Target, a bacterial DUF86 domain-containing protein: MNIDVKRISQYIYEIKENTDDIKSILEDFSPEEILNNKRILKALKFSLVEIAESISLTIQHILAKNYGIPVKGYIDTIKKAREKNIIDESIYVSLKPFFDFRNILIHRYWQIDDSLLLKNVKENLESFYQFIETIREKFIK

Starting design, a 64-residue minibinder: NEEEENEEEIEFLKSALESLEDIKKANKGSGASFVKLMFPIIDEDATIDEAIEAVKKKLKEAEQ

The two are predicted to dock like this:
């Protein structure tokens, strides 16, 4: 039942780096510039996938080490995080739809409206920072 | 294969519906939801209730 603080800190660093990368893209380029540049879109989408992976790995590690609980994929992981108070309800309501969306990004990428994606990402970046701070406060300090 | 894909679709639609209902319960009517991204026929301006109805309709169709 020993959380590996170095491992969780690395996952948190990866979430922060990818979130900061998305934030920089949104600050440095207009939506039109982003939509007309496939390399920028791919970088943004890659960062979103990496954020979802790193959040999931953080939670899985905590569930395994503190509770001895296995998980069955991304949705089960985030649901158990709420149940065990690893994250609060506000963070859960924001992140659960993001985990649902991650499945689309991997398996049904042709359904994605990139313009709508940019609007949703911009409005939801704060949820990633809130997750980082929650984990730092509860498990790293 | 087709039956497994349909079961995955039903499971995905149920998960998306849960997210929409959680958003409605939390009174988070502002801010875009990643759920709308998953359903291109849902207008960007759709209300949370309209999005829920659209997903329920798709779920009902998938379960037939």
């Amino acid at each position: 039942m020993n959380i590996d603080v170095k491992r969780i800190s690395q996952y948190i660093y990866e979430i922060k780096e990818n979130t900061d990368d998305i934030k920089s893209i949104l600050e440095d380029f207009s939506p039109e510039e982003i939509l007309n540049n496939k390399r920028i879109l791919k970088a943004l989408k890659f960062s979103l996938v990496e954020i979802a992976e790193s959040i999931s790995l953080t939670i899985q590690h905590i569930l395994a080490k503190n509770y001895g609980i296995p998980v069955k994929g991304y949705i089960d992981t985030i649901k158990k995080a709420r149940e065990k108070n690893i994250i609060d309800e506000s963070i859960y309501v924001s992140l659960k739809p993001f985990f649902d969306f991650r499945n689309i990004l991997i398996h049904r990428y042709w359904q994605i409206d990139d313009s709508l994606l940019l609007k949703n990402v911009k409005e939801n970046l704060e949820s990633f920072y809130q997750f980082i701070e929650t984990i730092r406060e509860k498990f790293i300090k | 294969n087709e039956e497994e894909e349909n079961e995955e679709e039903i499971e995905f639609l149920k998960s998306a519906l849960e997210s929409l209902e959680d958003i409605k319960k939390a009174n988070k009517g502002s801010g875009a939801s990643f759920v709308k991204l998953m359903f291109p026929i849902i207008d960007e301006d759709a209300t949370i209730d309209e999005a829920i109805e659209a997903v329920k309709k798709k779920l009902k169709e998938a379960e037939q």

The site was mostly helical, with a hydrophobic patch of target residues Pro97, Phe98, Phe101, Ile104, Leu116 and Leu117. The binder's second helix laid Phe34, Leu37 and Met38 across it, while its first helix met the target's charged Lys79, Lys96, Asp100 and Arg108. Throughout, residues numbered above 64 are the target's, and the others named are the binder's.

All structures and binding outcomes here were computed, not measured. Each round mutated the incumbent, the best design up to that point.

## Round 1: Phe34

The first mutation was phenylalanine 34 to tryptophan, in the second helix, where the ring lay against the target's Pro97, Phe98, Phe101 and Asn124. The variant was predicted to bind far more avidly than the starting design and became the incumbent. Trp34 kept those partners and reached Val121, while Ser30 and Ser33 gained hydrogen bonds to Asn124 and Ile23 met Pro97. The larger indole probably filled the hydrophobic patch more completely.

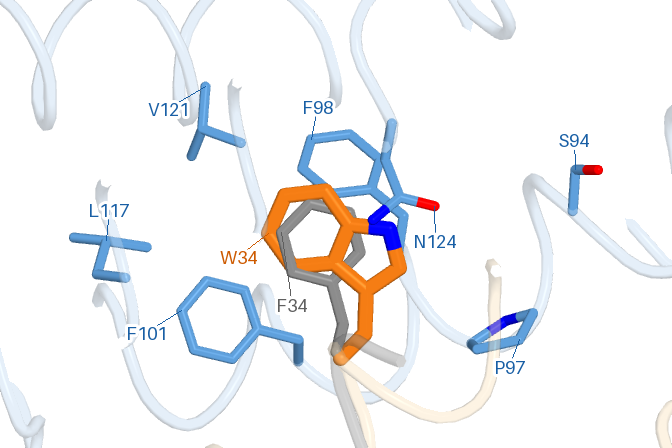
Phenylalanine 34 (old side chain, gray) to tryptophan (new, orange) is shown with target residues in blue, including Pro97, Phe98, Phe101 and Val121. Dashes in these pictures mark polar contacts in a single prediction; the text counts only contacts that most of the models share.

## Round 2: Ser15

Serine 15 to glutamate replaced a first-helix residue hydrogen-bonded to the target's Lys96 and Asp100. The mutation was predicted to be detrimental to binding and was dropped. Glu15 touched Ile75 and formed salt bridges with Lys79 and Lys96, but its carboxylate sat near Asp100. Trading a hydrogen bond for that repulsion may have outweighed the gains.

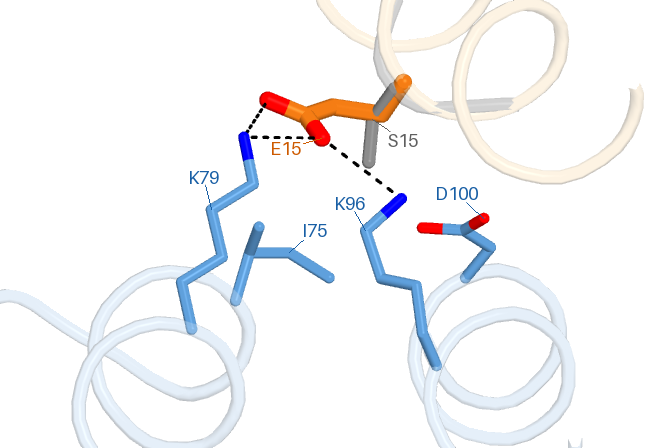
Serine 15 to glutamate is shown with target Ile75, Lys79, Lys96 and Asp100.

## Round 3: Ser30

Serine 30 to proline fell early in the second helix, where the backbone hydrogen-bonded to the target's Asn124. In the model it seemed binding-neutral, and serine stayed. Pro30 only grazed Glu123 and Asn124, and the contacts of Ile23 with Pro97 and Leu37 with Asn120 lapsed. Proline is often tolerated near the start of a helix, which may have applied here.

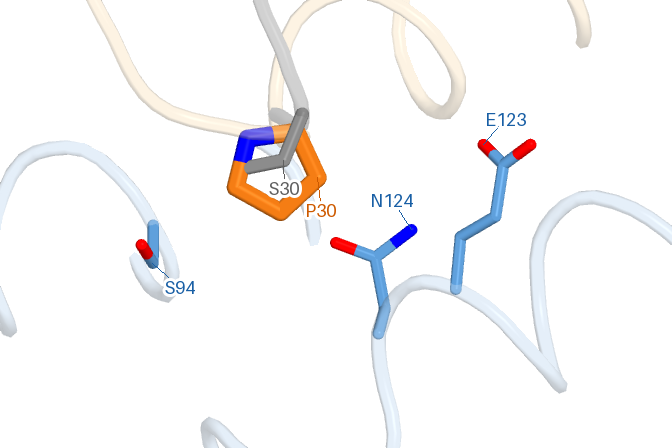
Serine 30 to proline is shown with target Ser94, Glu123 and Asn124.

## Round 4: Ile23

Isoleucine 23 to tyrosine changed a first-helix side chain resting on the target's Val93 and Pro97. The variant's predicted binding fell far short of the incumbent's. Tyr23 kept only a glancing contact with Val93, and Ser30 lost its bond to Asn124. The rigid ring was probably too bulky to settle where isoleucine had.

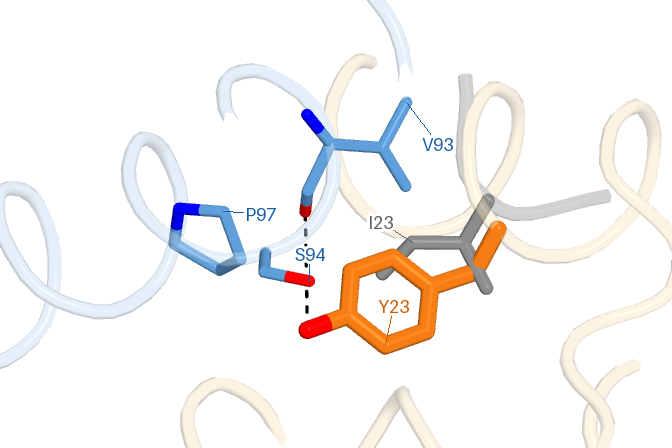
Isoleucine 23 to tyrosine is shown with target Val93, Ser94 and Pro97.

## Round 5: Asp22

Aspartate 22 to methionine removed a first-helix charge that just brushed the target's Tyr92 and Val93. Computed affinity stood level with the incumbent's, so aspartate remained. Met22 nestled against Tyr92, Val93 and Pro97, but Ile23 left Val93, and Ser30 and Ser33 lost their bonds to Asn124. Gains and losses plausibly cancelled.

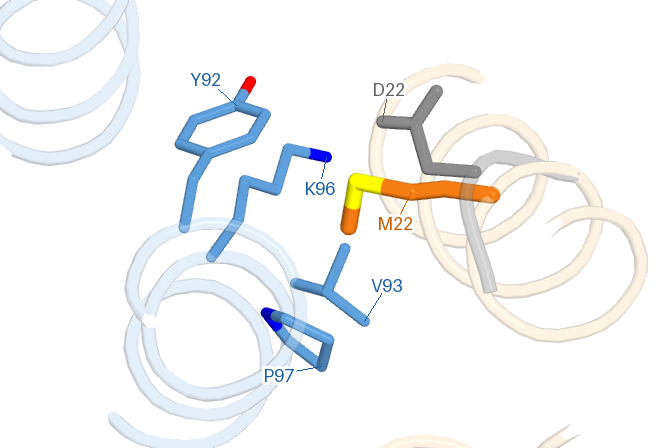
Aspartate 22 to methionine is shown with target Tyr92, Val93 and Pro97.

## Round 6: Glu18

Glutamate 18 to tryptophan replaced the first helix's salt-bridge partner for the target's Lys79. The variant was expected to bind far less avidly than the incumbent. It could not be placed reliably on the target, so any explanation is tentative, but a large aromatic group seemed a poor substitute for an acid beside lysines.

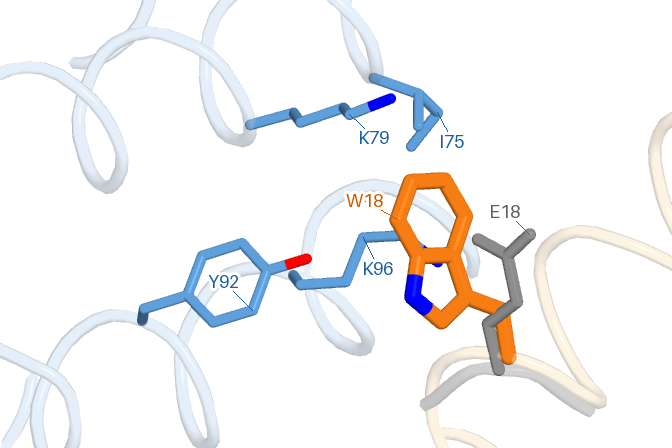
Glutamate 18 to tryptophan is shown with target Ile75, Lys79, Tyr92 and Lys96.

## Round 7: Ser33

Serine 33 to asparagine altered a second-helix residue that lay against the target's Asn120, bonded to it through the backbone, and also hydrogen-bonded to Asn124. The mutation was predicted to be neutral for binding and was not kept. Asn33 stayed against Asn120 but bonded to Glu123 instead, apparently an even exchange of polar contacts.

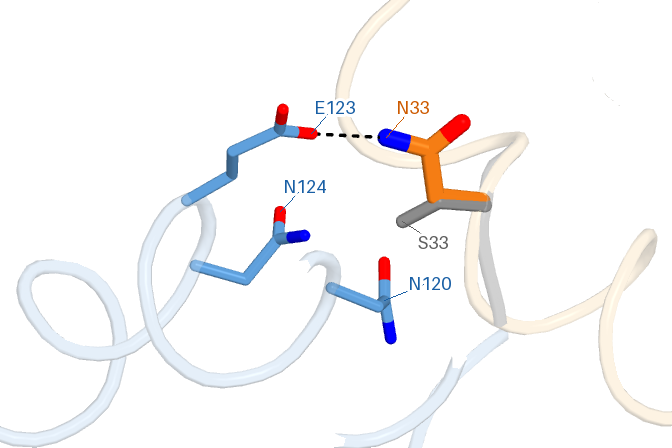
Serine 33 to asparagine is shown with target Asn120, Glu123 and Asn124.

## Round 8: Met38

Methionine 38 to leucine shortened a second-helix side chain spanning the target's Asp100, Phe101 and Ile104. As modelled, it seemed to hurt binding, and methionine stayed. Leu38 held Asp100 and Ile104 but lost Phe101, suggesting that methionine's length and flexibility were needed to reach that ring.

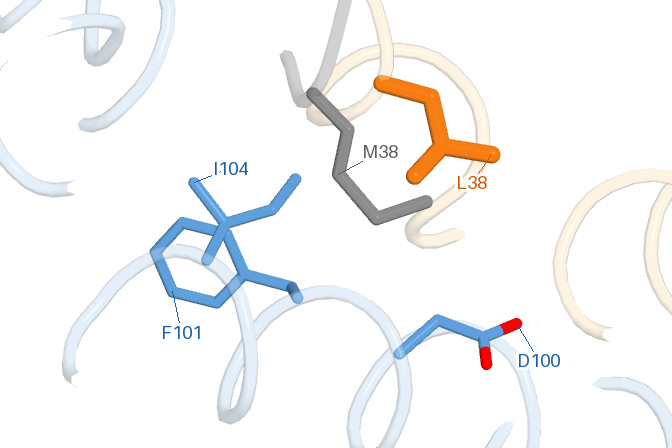
Methionine 38 to leucine is shown with target Asp100, Phe101 and Ile104.

## Round 9: Ser19

Serine 19 to glutamate changed a first-helix residue that sat on the target's Pro97 and hydrogen-bonded to Lys96 and Asp100. In predicted binding, the variant badly underperformed the incumbent. No dependable binding geometry emerged. Glutamate may have been too long for the space, and would have brought negative charge toward Asp100.

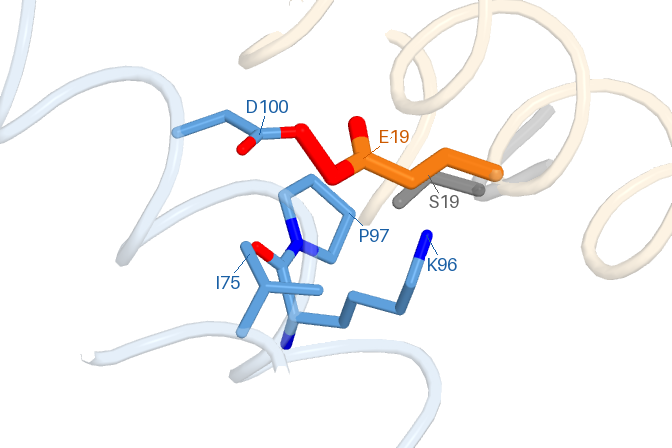
Serine 19 to glutamate is shown with target Lys96, Pro97 and Asp100.

## Round 10: Phe12

Phenylalanine 12 to leucine trimmed a first-helix side chain lying on the target's Asn103 and Ile104. Predicted affinity stood above the incumbent's, and Leu12 was carried forward. Leucine kept both partners, while Ile23 lost Pro97 and Ser30 lost its bond to Asn124. The contacts did not explain the gain, though a smaller hydrophobe may have fitted more easily.

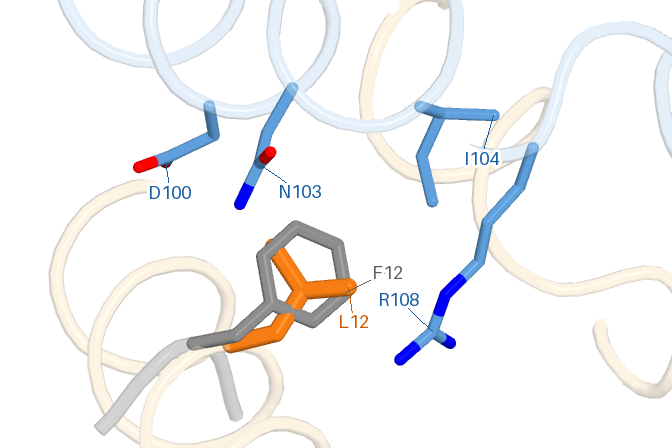
Phenylalanine 12 to leucine is shown with target Asp100, Asn103, Ile104 and Arg108.

## Round 11: Trp34

Tryptophan 34 to phenylalanine reversed the first mutation, removing the indole from the target's Pro97, Phe98, Phe101, Val121 and Asn124. The variant was predicted to bind far less avidly than the incumbent, so tryptophan stayed. Phe34 again fell short of Val121, and Leu37 came away from Asn120. This supported the idea that the larger ring's reach mattered, whether position 12 held phenylalanine or leucine.

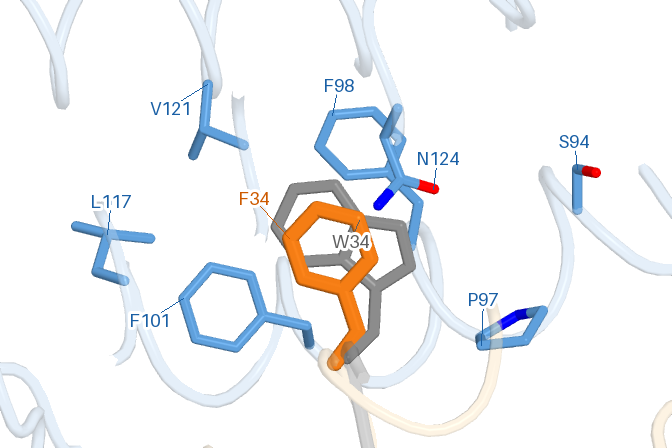
Tryptophan 34 to phenylalanine is shown with target Pro97, Phe98, Phe101 and Val121.

## Round 12: Glu2

Glutamate 2 to alanine changed a residue at the start of the first helix with no lasting target contact. It was computed to be neutral for binding and was not retained. Ala2 found no partner either, presumably lying too far from the interface to matter.

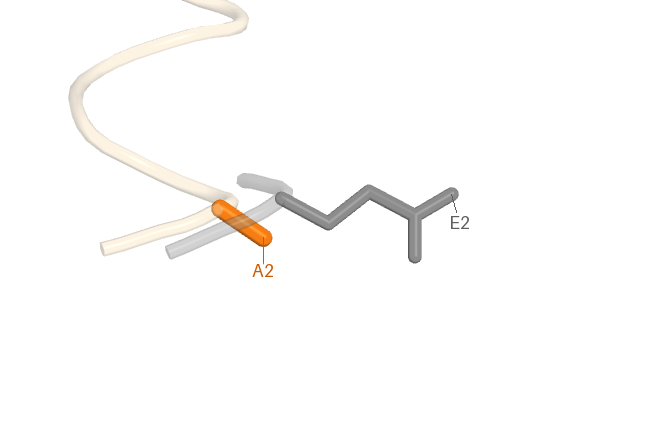
Glutamate 2 to alanine is shown, with no target residue near enough to draw.

## Round 13: Ala16

Alanine 16 to arginine lengthened a first-helix side chain that lightly touched the target's Asp100. In the model it seemed to hurt binding severely, and alanine stayed. The complex was too uncertain to read contacts from. Although arginine can pair with aspartate, there was probably no room for it here.

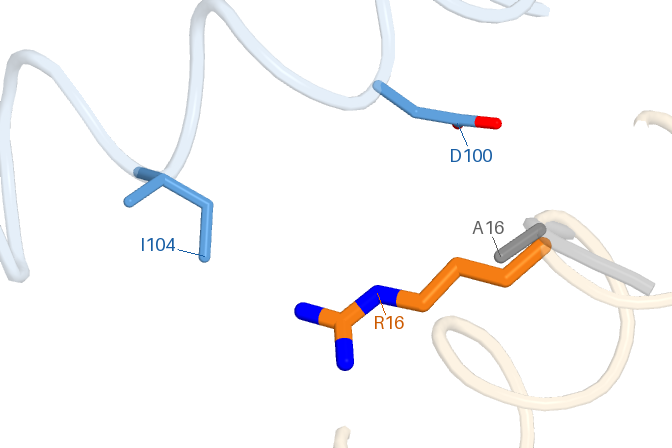
Alanine 16 to arginine is shown with target Asp100 and Ile104.

## Round 14: Leu12

Leucine 12 to serine put a small polar group where leucine met the target's Asn103 and Ile104. The variant's predicted binding trailed the incumbent's. Ser12 made no lasting contact, Glu9 lost its salt bridge to Arg108 and Ser33 its backbone bond to Asn120, although Ile23 regained Pro97. The position apparently needed some hydrophobic bulk, with leucine the best of those tried.

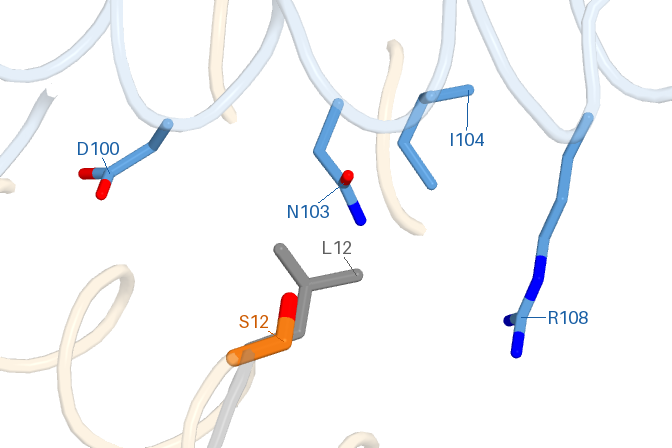
Leucine 12 to serine is shown with target Asn103, Ile104 and Arg108.

## Round 15: Ser33

Serine 33 to glycine removed the side chain that lay against the target's Asn120 and hydrogen-bonded to Asn124. Computed affinity rose above the incumbent's, and Gly33 was kept. Glycine itself hardly met Asn120, but Trp34 now reached that residue, and Gly31 gained a backbone hydrogen bond to Asn124. Having no side chain may have let the helix settle in a way that neither serine nor asparagine allowed.

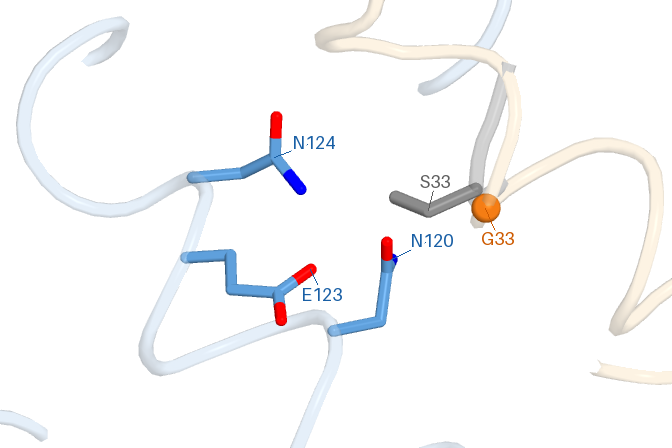
Serine 33 to glycine is shown with target Asn120, Glu123 and Asn124.

## Round 16: Ala16, Ile23 and Glu44

This round combined alanine 16 to serine, isoleucine 23 to methionine and glutamate 44 to arginine. Ala16 had skimmed the target's Asp100, Ile23 had rested on Val93, and Glu44, in a loop, had touched Leu116 and paired with Lys119. The variant was predicted to bind more avidly than the incumbent, and all three mutations were kept.

Ser16 still only skimmed Asp100, Met23 lay on Pro97, and Arg44 kept Leu116 while forming a salt bridge with Asp113. Elsewhere, Leu12 met Asp100 and Lys28 settled against Ser90, but Asp22 approached the like-charged Glu89. Ala26 left Val93, and the bonds from Ser19 to Asp100 and Gly31 to Asn124 disappeared. Serine's small size and methionine's flexibility may have suited places where arginine and tyrosine had not, but no single mutation could be credited.

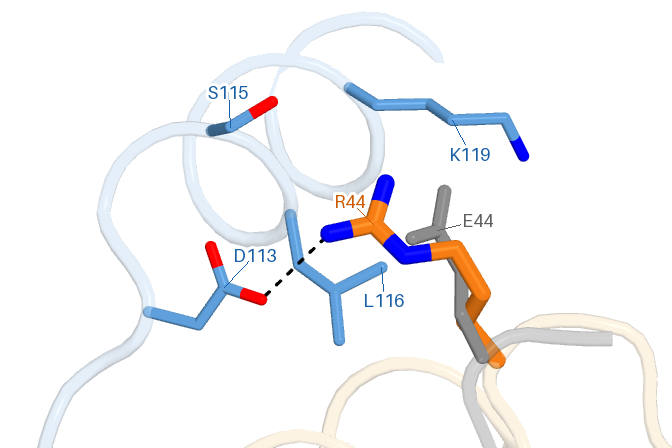
Glutamate 44 to arginine is shown with target Asp113, Leu116 and Lys119.

## Round 17: Asn27, Ile41 and Arg44

Asparagine 27 to glycine, isoleucine 41 to valine and arginine 44 to glutamine all fell in loops. Only Arg44 had steady target partners, Asp113 and Leu116. Together the mutations were predicted to be neutral for binding, and none was kept. Gly27 and Val41 made no lasting contact, and Gln44 retained Leu116 without the salt bridge. The bonds from Lys28 to Ser90 and Ser30 to Asn124 also went, apparently at little net cost.

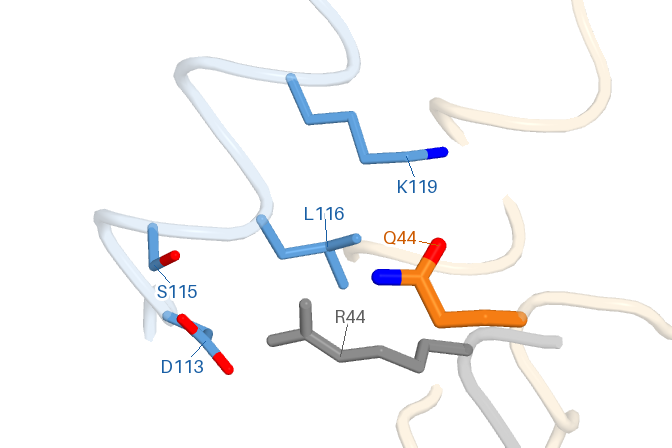
Arginine 44 to glutamine is shown with target Asp113, Leu116 and Lys119.

## Round 18: Asn6, Ser30 and Ala46

Asparagine 6 to arginine, in the first helix, came with serine 30 to proline and, in a loop, alanine 46 to aspartate. Only Ser30 had engaged the target, bonding to Asn124 through backbone and side chain. As modelled, the set seemed to hurt binding and was dropped. Pro30 kept only a backbone bond, while Arg6 and Asp46 found no steady partners. Losing the hydroxyl might have mattered, but proline alone had been neutral in an earlier incumbent, so the cause remained open.

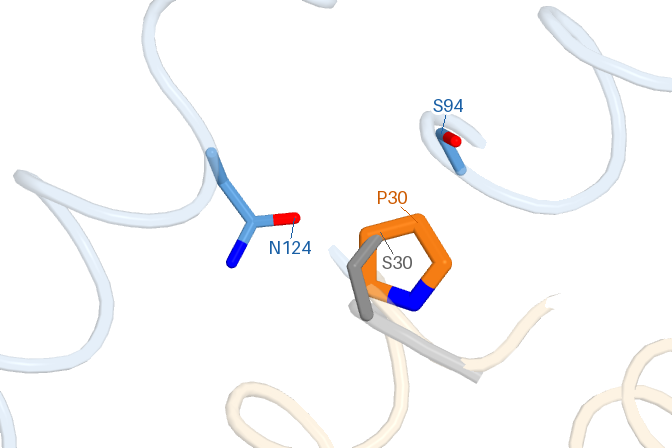
Serine 30 to proline is shown with target Ser94 and Asn124.

## Round 19: Arg44

Arginine 44 to glutamine, now alone, removed the charge from the loop residue touching the target's Asp113 and Leu116. The variant's predicted binding paralleled the incumbent's, and arginine stayed. Gln44 held Leu116 but not Asp113, while Glu8 gained a salt bridge to Arg108 and Lys28 left Ser90. The bridge to Asp113 therefore looked dispensable.

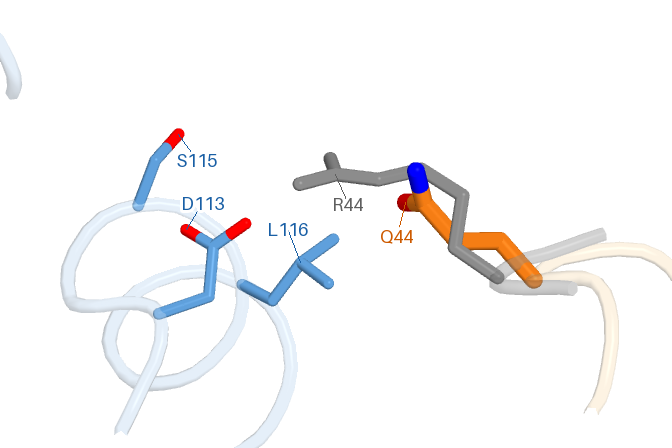
Arginine 44 to glutamine is shown with target Asp113, Ser115 and Leu116.

## The final design

The best design came from round 16 and was predicted to bind far better than the start. It carried Leu12, Ser16, Met23, Gly33, Trp34 and Arg44, and its interface was modelled with confidence.

Final sequence: NEEEENEEEIELLKSSLESLEDMKKANKGSGAGWVKLMFPIIDRDATIDEAIEAVKKKLKEAEQ

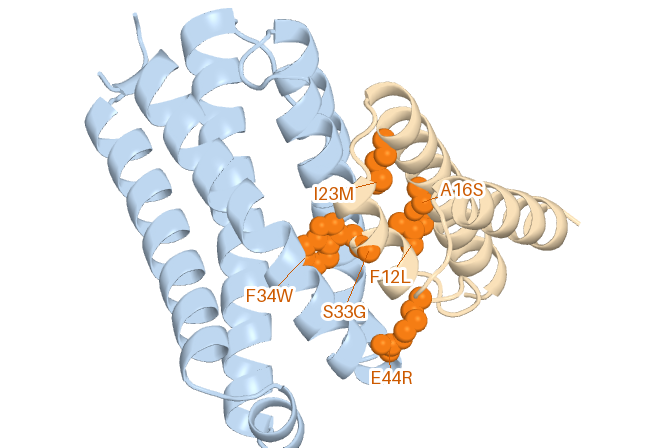
The final complex is shown with the target pale blue, the binder pale orange and the side chains that differ from the start as orange spheres.

## What this target wants

Above all, the predictions favored tryptophan at binder position 34, reaching across the target's Pro97, Phe98 and Phe101 to Val121. Beside it they preferred glycine at 33 and a long, flexible methionine at 38, while Leu37, never varied, covered Leu116 and Leu117. At 12, they favored a medium-sized hydrophobe, leucine, over phenylalanine or serine.

Facing the target's Lys79, Lys96 and Asp100, they favored serines at 15 and 19, a small residue at 16 and glutamate at 18. Position 23 accepted isoleucine or methionine, and 44 did about equally well with arginine or glutamine against Leu116. The changes to avoid, on these predictions, were glutamate at 15 or 19 near Asp100, bulky replacements such as arginine at 16, tryptophan at 18 or tyrosine at 23, and a smaller ring at 34.